An arginine on one of the target's helices offered a binder both a long aliphatic stem to lie against and a charged tip for hydrogen bonding. Around it, acidic and basic side chains alternated with small nonpolar patches. The target was a type II RES/Xre toxin-antitoxin system antitoxin from Thermithiobacillus, and the binder was a 66-residue miniprotein. Every structure and binding verdict described here came from computation, not from experiment.

Target sequence: MLDTRRIADVLGGPRVLGREIERTTEAIELVRDGLPTRVLDVIMARLDLSRDEVSAVAGIPLRTLARRQREEKLKPEESNRIYRLAQITAFAEDVFGDLDKAHHWLRKPNRALGGQVPLDLLDTDLGTAEIRNVLGRIAHGVHS

Starting binder sequence: DYAAEFAKYTVRYYKKRARESKKFKKRYSEEEQREILEKLEEARKLVAEGKLPFDELLDLARKYVG

Modelled complex:
């Protein structure tokens, strides 16, 4: 089970988030309130995401991204998608033990995913679950 | 702890945005642009050394580059 504090660190830490996040219930409340908009810059910088990529993952139209930046918080659904991306990022980082290897894995076509790029599958619950399964198999030494 | 890597990723990202931003280039002279990017690099080092919180680097970069 992935530590919620590790996920919060991927999102920029407690000072960026405006609160300590140690338990799942605190993460749920944060997502329902809306993540601070500056978290978008944090995750884009960490994963080297383009505006197109974050738009697809978060469900924020490109024309809306600049306006969202002037708003203090993301919408709850957008926040849920970004939190989900942070969960997968933290898990991959933990599995590979190396930030660059984890980020590379997330960005490259993957045979276990039918040749799809892991980041591209994070727009759906089913795609996200499949990525968790693949990472879980890697973590436990199961060939995938 | 990944504080140095976070700071590195953040400055890399904002340097890229600054080079691509017409708004940044119109707002600041070339000399001011160089000074701002130097400030970001110094802040990166301070974060890596544990002397500046990451959120202060983030907010400094957002102030200048957006």
């Amino acid at each position: 089970m992935l530590d919620t504090r590790r996920i919060a660190d991927v999102l920029g830490g407690p000072r960026v988030l405006g609160r300590e996040i140690e338990r799942t219930t605190e993460a749920i409340e944060l997502v329902r309130d809306g993540l601070p908009t500056r978290v978008l810059d944090v995750i884009m910088a960490r994963l080297d995401l383009s505006r197109d990529e974050v738009s697809a993952v978060a469900g924020i139209p490109l024309r809306t991204l600049a306006r969202r930046q002037r708003e203090e918080k993301l919408k709850p659904e957008e926040s849920n998608r970004i939190y989900r991306l942070a969960q997968i990022t933290a898990f991959a980082e933990d599995v590979f033990g190396d930030l660059d290897k984890a980020h590379h894995w997330l960005r490259k076509p993957n045979r276990a995913l039918g040749g799809q790029v892991p980041l591209d599958l994070l727009d759906t619950d089913l795609g996200t679950a499949e990525i968790r399964n693949v990472l879980g198999r890697i973590a436990h030494g199961v060939h995938s | 702890d990944y504080a140095a890597e976070f700071a590195k990723y953040t400055v890399r990202y904002y340097k890229k945005r600054a080079r691509e931003s017409k708004k940044f280039k119109k707002r600041y002279s070339e000399e001011e642009q160089r000074e701002i990017l130097e400030k970001l690099e110094e802040a990166r080092k301070l974060v890596a050394e544990g002397k500046l919180p990451f959120d202060e680097l983030l907010d400094l970069a957002r102030k200048y580059v957006g």

In the starting model, the binder's first helix laid F6 and Y9 against that arginine, R46, and set Y13 beside target D41, M44 and A45. Its fourth helix brought acidic residues to target R15 and R38, and nonpolar ones to V16 and V42. This design served as the first lead. All substitutions were made in the binder.

Given F6M, in the first helix, the variant was expected to surpass the current lead by a wide margin. The phenylalanine had rested on target R46, whereas methionine only brushed D9, V10, V42 and R46. Binder Y2 moved from target L99 to D9 and G13, and Y13 reached target D48, although R17 lost its salt bridge to target D41. Removing the rigid ring may have let the helix settle more comfortably. The variant became the lead.

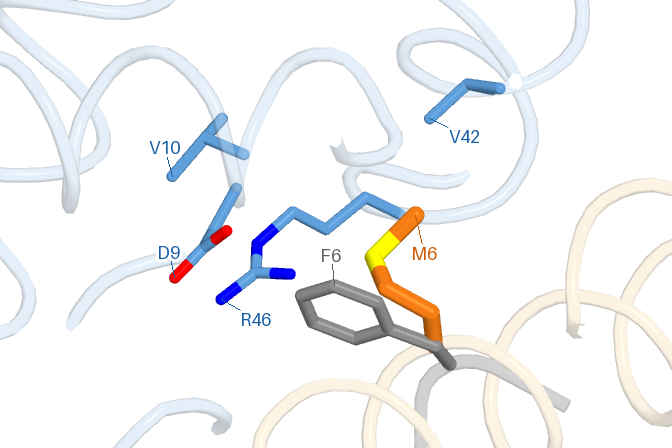
F6M beside target D9, V10, V42 and R46, with the old side chain gray, the new one orange and target residues blue. Throughout, dashed lines are the polar contacts of just the one model drawn; the text follows the consensus of the predictions, so the two can differ.

For Y2S, Y9K and D59S together, the predicted binding outlook was strongly negative. Serine at position 2 left target D9 and G13, and serine at 59 gave up the salt bridge to target R38. Lysine at 9 paired with target D100 and hydrogen-bonded to H103, but lost the tyrosine's contact with L99. The new polar contacts apparently could not cover the losses, though no single substitution could be blamed.

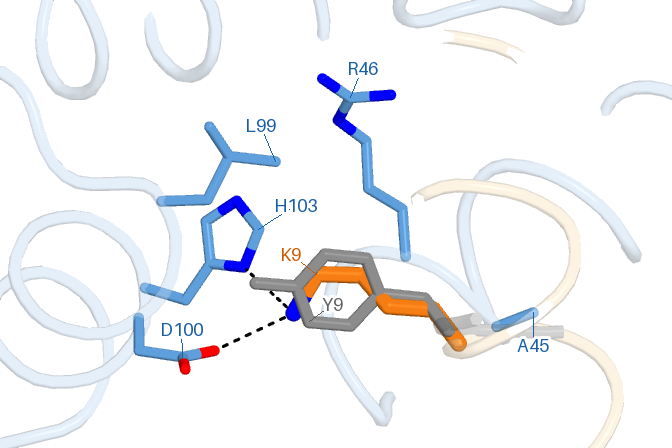
Y9K with target R46, L99, D100 and H103.

On D1S, E5V and R62K, the computed call was better. Position 1 had no lasting contact in either form. Valine at 5 only grazed target R46 and L99, where glutamate had leaned on L99. Lysine at 62, in the fourth helix, kept the salt bridge to target D41 while withdrawing from R38, which gained a hydrogen bond to the backbone of binder D55. Less positive charge near that arginine may have helped, but the credit belonged to the set, and all three were carried forward.

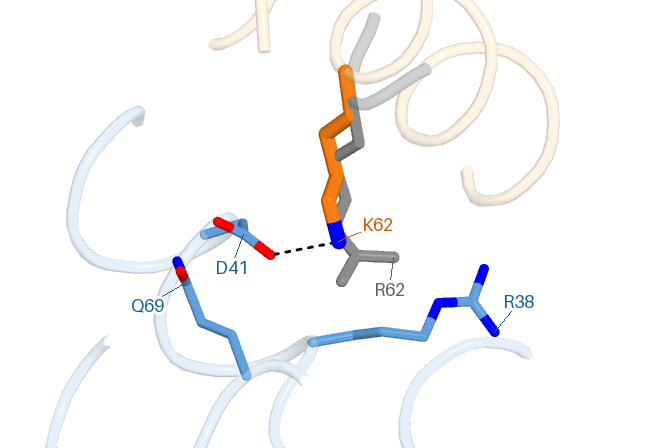
R62K with target R38 and D41.

The variant with Y2F, R12Q and D55E was predicted to bind less well and was dropped. Phenylalanine spread over target D9, G12 and G13, but glutamine at 12 abandoned the salt bridge to target D100. Glutamate at 55 paired only with target R15, where the shorter aspartate had engaged both R15 and R38. The lost charge pairs offered a plausible explanation.

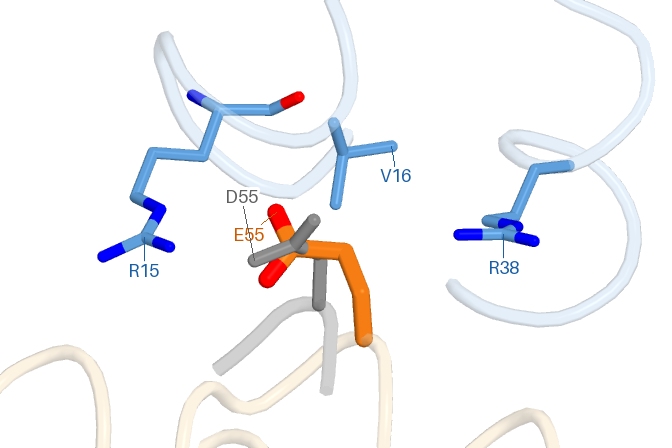
D55E with target R15, V16 and R38.

With Y9W in place, the current lead was expected to remain much the better binder. Tyrosine had lain among target R46, L99 and H103 and hydrogen-bonded to D100. Tryptophan retained R46 and L99 but lost H103 and the hydrogen bond, suggesting that the larger ring fitted this site poorly.

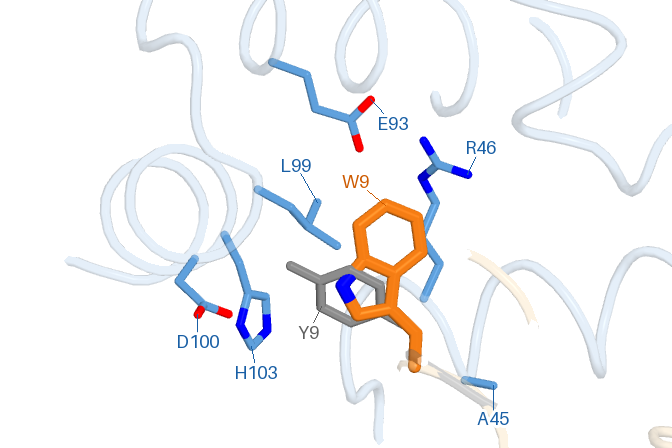
Y9W with target R46, L99, D100 and H103.

Given D59E, the variant was expected to roughly equal the current lead. Either acid formed a salt bridge from the fourth helix to target R38, whose flexible side chain could presumably accommodate the extra methylene. The lead kept its aspartate.

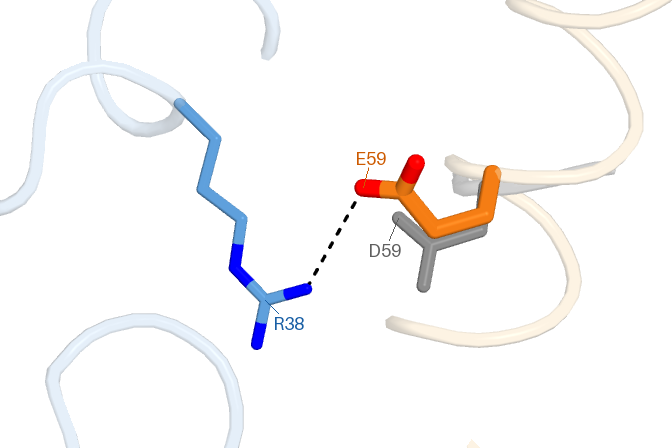
D59E with target R38.

The modelled outlook for Y2D, Y9F and F54V was about neutral, and the lead stood. Aspartate at 2 put like charge near target D9. Valine at 54 lost the phenylalanine's contacts with target V16 and V42, but binder M6 took them up, perhaps in compensation. Phenylalanine at 9 preserved the fit against target R46, L99 and H103 without bonding to D100. In this combination, at least, the hydroxyl seemed dispensable.

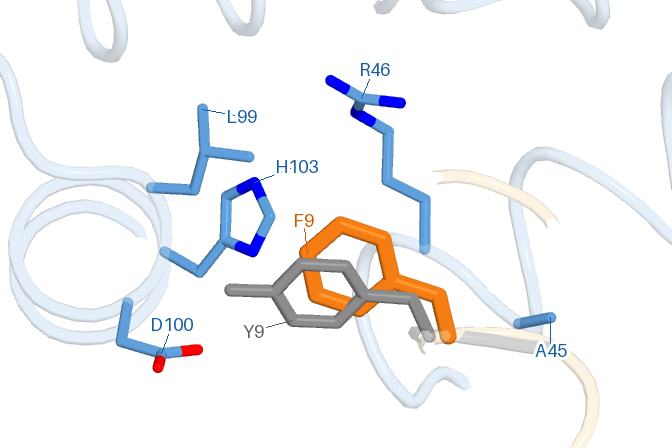
Y9F with target R46, L99, D100 and H103.

For L58Q, the predicted call was far worse. This fourth-helix leucine had made only glancing contact with target R38, D41 and V42, and glutamine still skimmed R38 and V42. Binder E56 lost its salt bridge to target R15, but the preceding neutral variant had lost it too. The contacts did not explain so large an effect; a polar amide may have been costly in a sheltered spot, or may have unsettled the binder's fold.

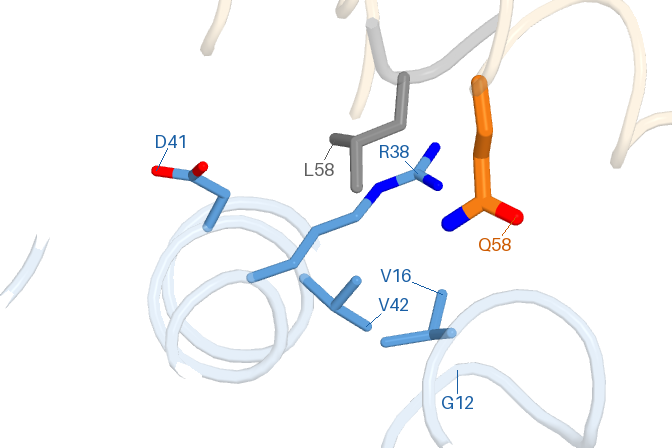
L58Q with target V16, R38, D41 and V42.

The Y9D variant was modelled as a much poorer binder and was set aside. Of the tyrosine's partners on the target, aspartate reached only R46, leaving L99, D100 and H103. It also brought negative charge toward D100. Position 9 appeared to need a ring of the right size to span this surface.

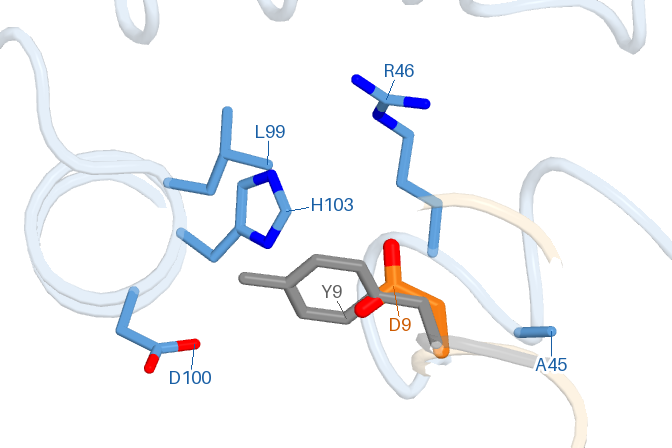
Y9D with target R46, L99, D100 and H103.

Against a variant carrying Y2M, P53N and D55Q, the current lead was predicted to stay the better binder. Methionine touched target D9 and G13, and asparagine, in the loop before the fourth helix, lay against target R15 as proline had. Glutamine at 55 hydrogen-bonded to target R38 but could form neither of the aspartate's salt bridges. Neutralizing an acid between two arginines was a likely cost, though it was not tested alone.

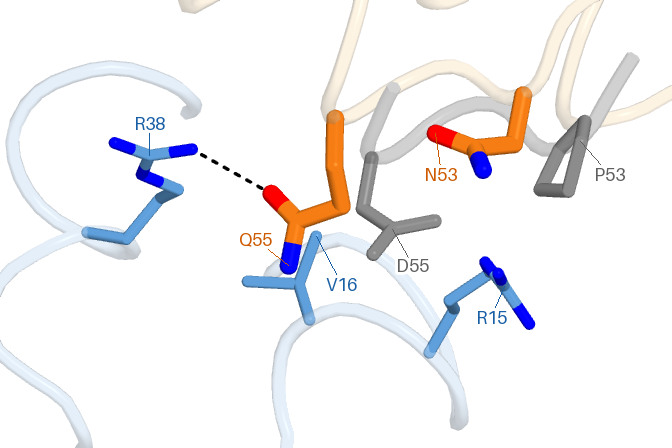
D55Q and P53N with target R15, V16 and R38.

Given K16Y, the variant was expected to fall far short of the current lead. The lysine, in the first helix, had formed a salt bridge with target D48, which tyrosine could not reproduce. The variant yielded no reliable bound arrangement, so its contacts could not be read, and either lost charge or added bulk might have been responsible.

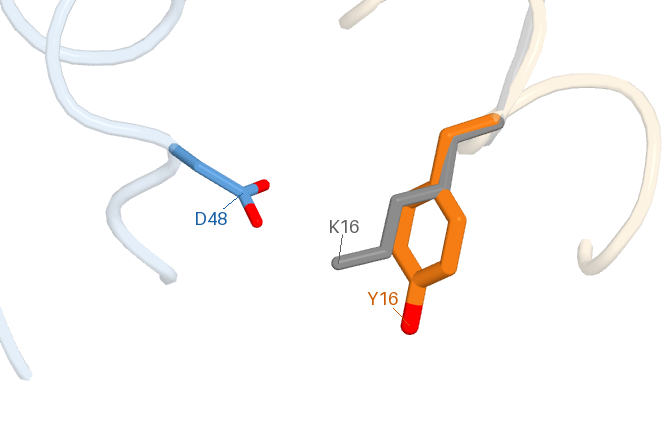
K16Y beside target D48, with the variant laid onto the earlier design's pose.

The computed outlook for D59K was negative. Aspartate had paired with target R38, whereas lysine found no stable partner, and binder P53 and D55 slipped away from target R15. Since glutamate had been tolerated here, charge seemed to matter more than length.

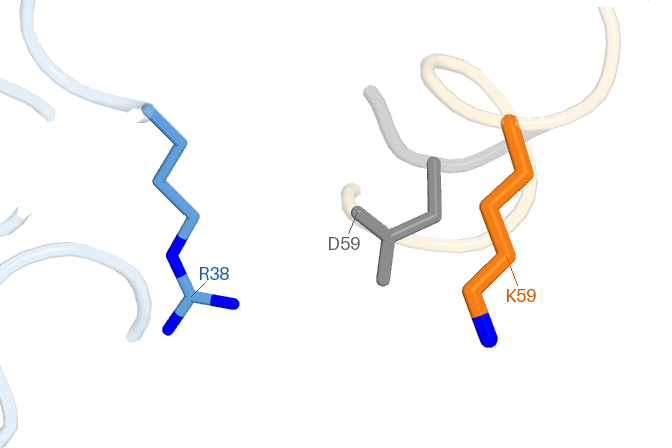
D59K with target R38.

On Y2R, Y13M and F54I, the predicted call was far worse. Arginine gained a salt bridge to target D9, but isoleucine at 54 lost target V42 and only grazed R15 and V16. Tyrosine at 13 had covered target M44, A45 and D48 and hydrogen-bonded to the backbone of L49; methionine kept only A45. That shrunken footprint was the natural suspect, although the three substitutions could not be separated.

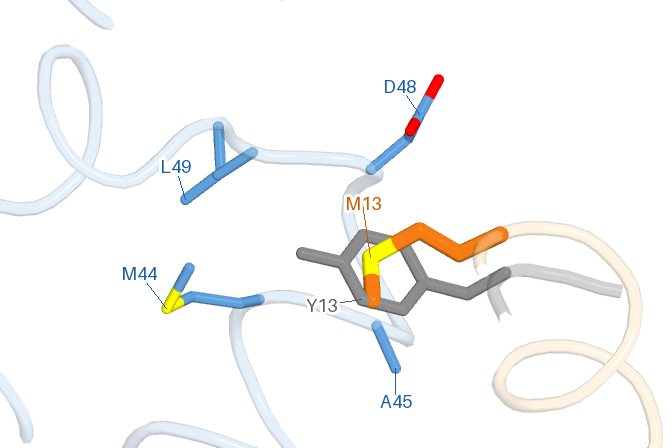
Y13M with target M44, A45, D48 and L49.

The Y2H variant brought no appreciable predicted gain or loss and was not retained. Histidine lay against target D9 as tyrosine had, and added a hydrogen bond to it. So near the binder's terminus, such a bond may have done little more than replace one to water.

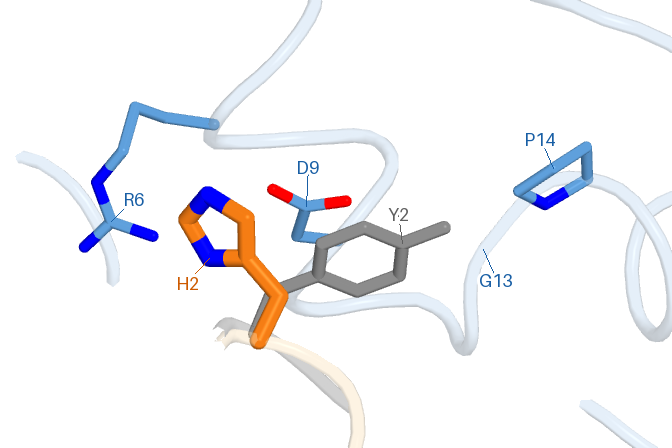
Y2H with target D9, G13 and P14.

With Y2K, Y14W and K62I introduced, the current lead was expected to remain the stronger binder. Lysine at 2 paired with target D9, and tryptophan at 14 pressed more fully against target D41 than tyrosine had. Isoleucine at 62 still touched D41 but forfeited the salt bridge. Surrounding a carboxylate with nonpolar bulk while removing its counterion could account for the decline.

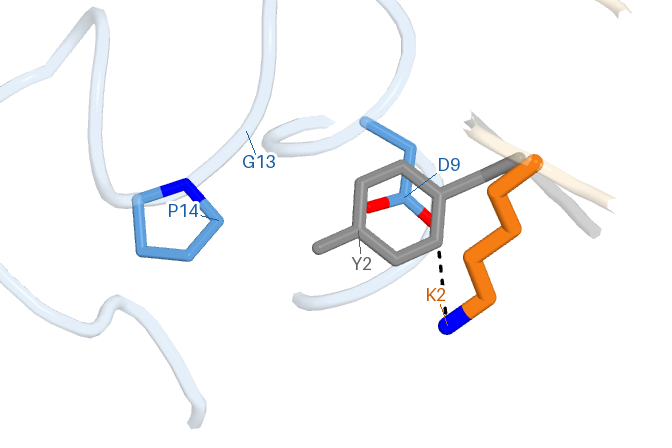
Y2K with target D9, G13 and P14, in the variant also carrying Y14W and K62I.

Given M6T, the variant was expected to about match the current lead, which was kept. Methionine, by then resting on target G12, gave way to a hydroxyl that hydrogen-bonded to R46. Binder Y13 meanwhile lost its bond to the backbone of target L49, so gain and loss may have cancelled.

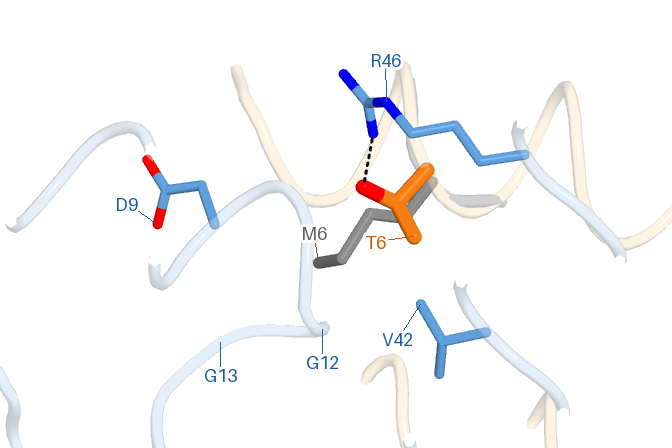
M6T with target D9, G12 and R46.

For Y2K alone, the modelled outlook was essentially neutral, and tyrosine stayed. Lysine kept the contact with target D9 and added a salt bridge, probably too exposed to be worth much. This pointed to Y14W, K62I or both as the source of the earlier decline.

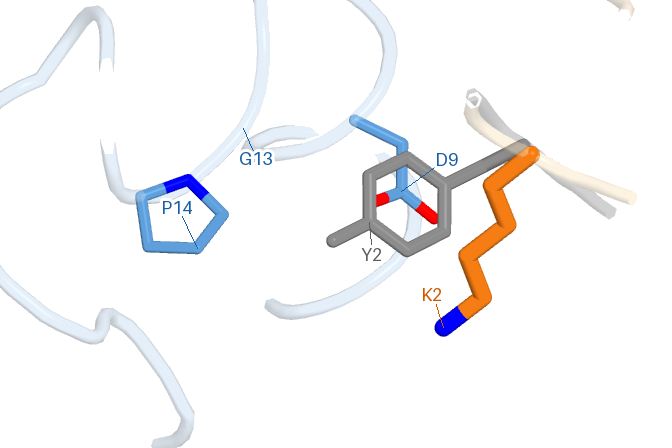
Y2K as a single substitution, with target D9, G13 and P14.

On M6N, the computed call was better. In place of methionine's contact with target G12, asparagine hydrogen-bonded to both R46 and the backbone of D9, while binder Y2 spread onto target G12, G13 and P14. An amide can donate and accept at once, which may have let it link two parts of the target where threonine had engaged only R46. The substitution was kept.

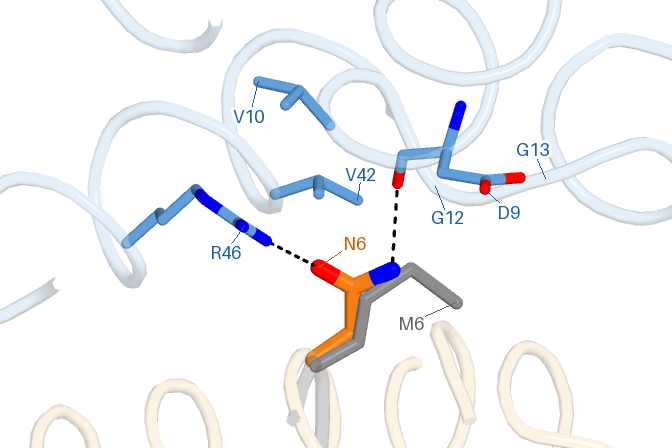
M6N with target D9, G12, G13 and R46.

That variant was the best overall. It differed from the start by D1S, E5V, F6N and R62K, had a confidently modelled interface, and was predicted to bind far better.

Final binder sequence: SYAAVNAKYTVRYYKKRARESKKFKKRYSEEEQREILEKLEEARKLVAEGKLPFDELLDLAKKYVG

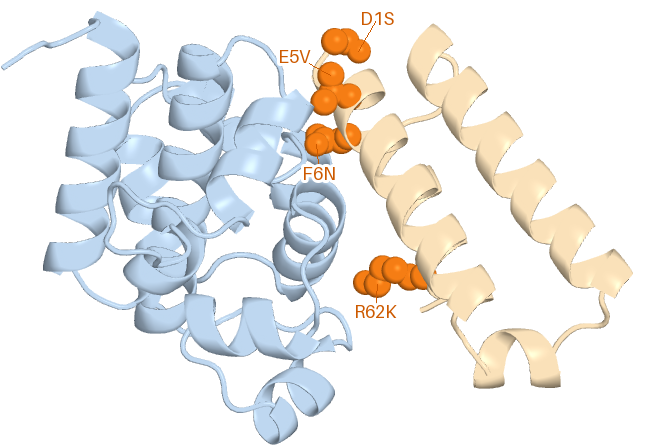
The whole final complex, with the target pale blue, the binder pale orange and the side chains that differ from the start as orange spheres.

Along the binder's first helix, the predictions favored asparagine at position 6, linking target R46 to the backbone of D9, and a six-membered aromatic ring at 9, against target R46, L99 and H103. They favored keeping K16 opposite target D48 and, on evidence from combined substitutions only, Y13 over target M44 and A45 and R12 opposite target D100. Position 2 was permissive, but new polar bonds from it to target D9 brought no evident benefit.

Along the fourth helix, the predictions favored leucine at 58 and complementary charge around it: either acid at 59 for target R38 and, less certainly, aspartate at 55 for R15 and R38 and lysine at 62 for D41. They argued against phenylalanine at 6, tryptophan or aspartate at 9, tyrosine at 16, glutamine at 58 and positive charge at 59.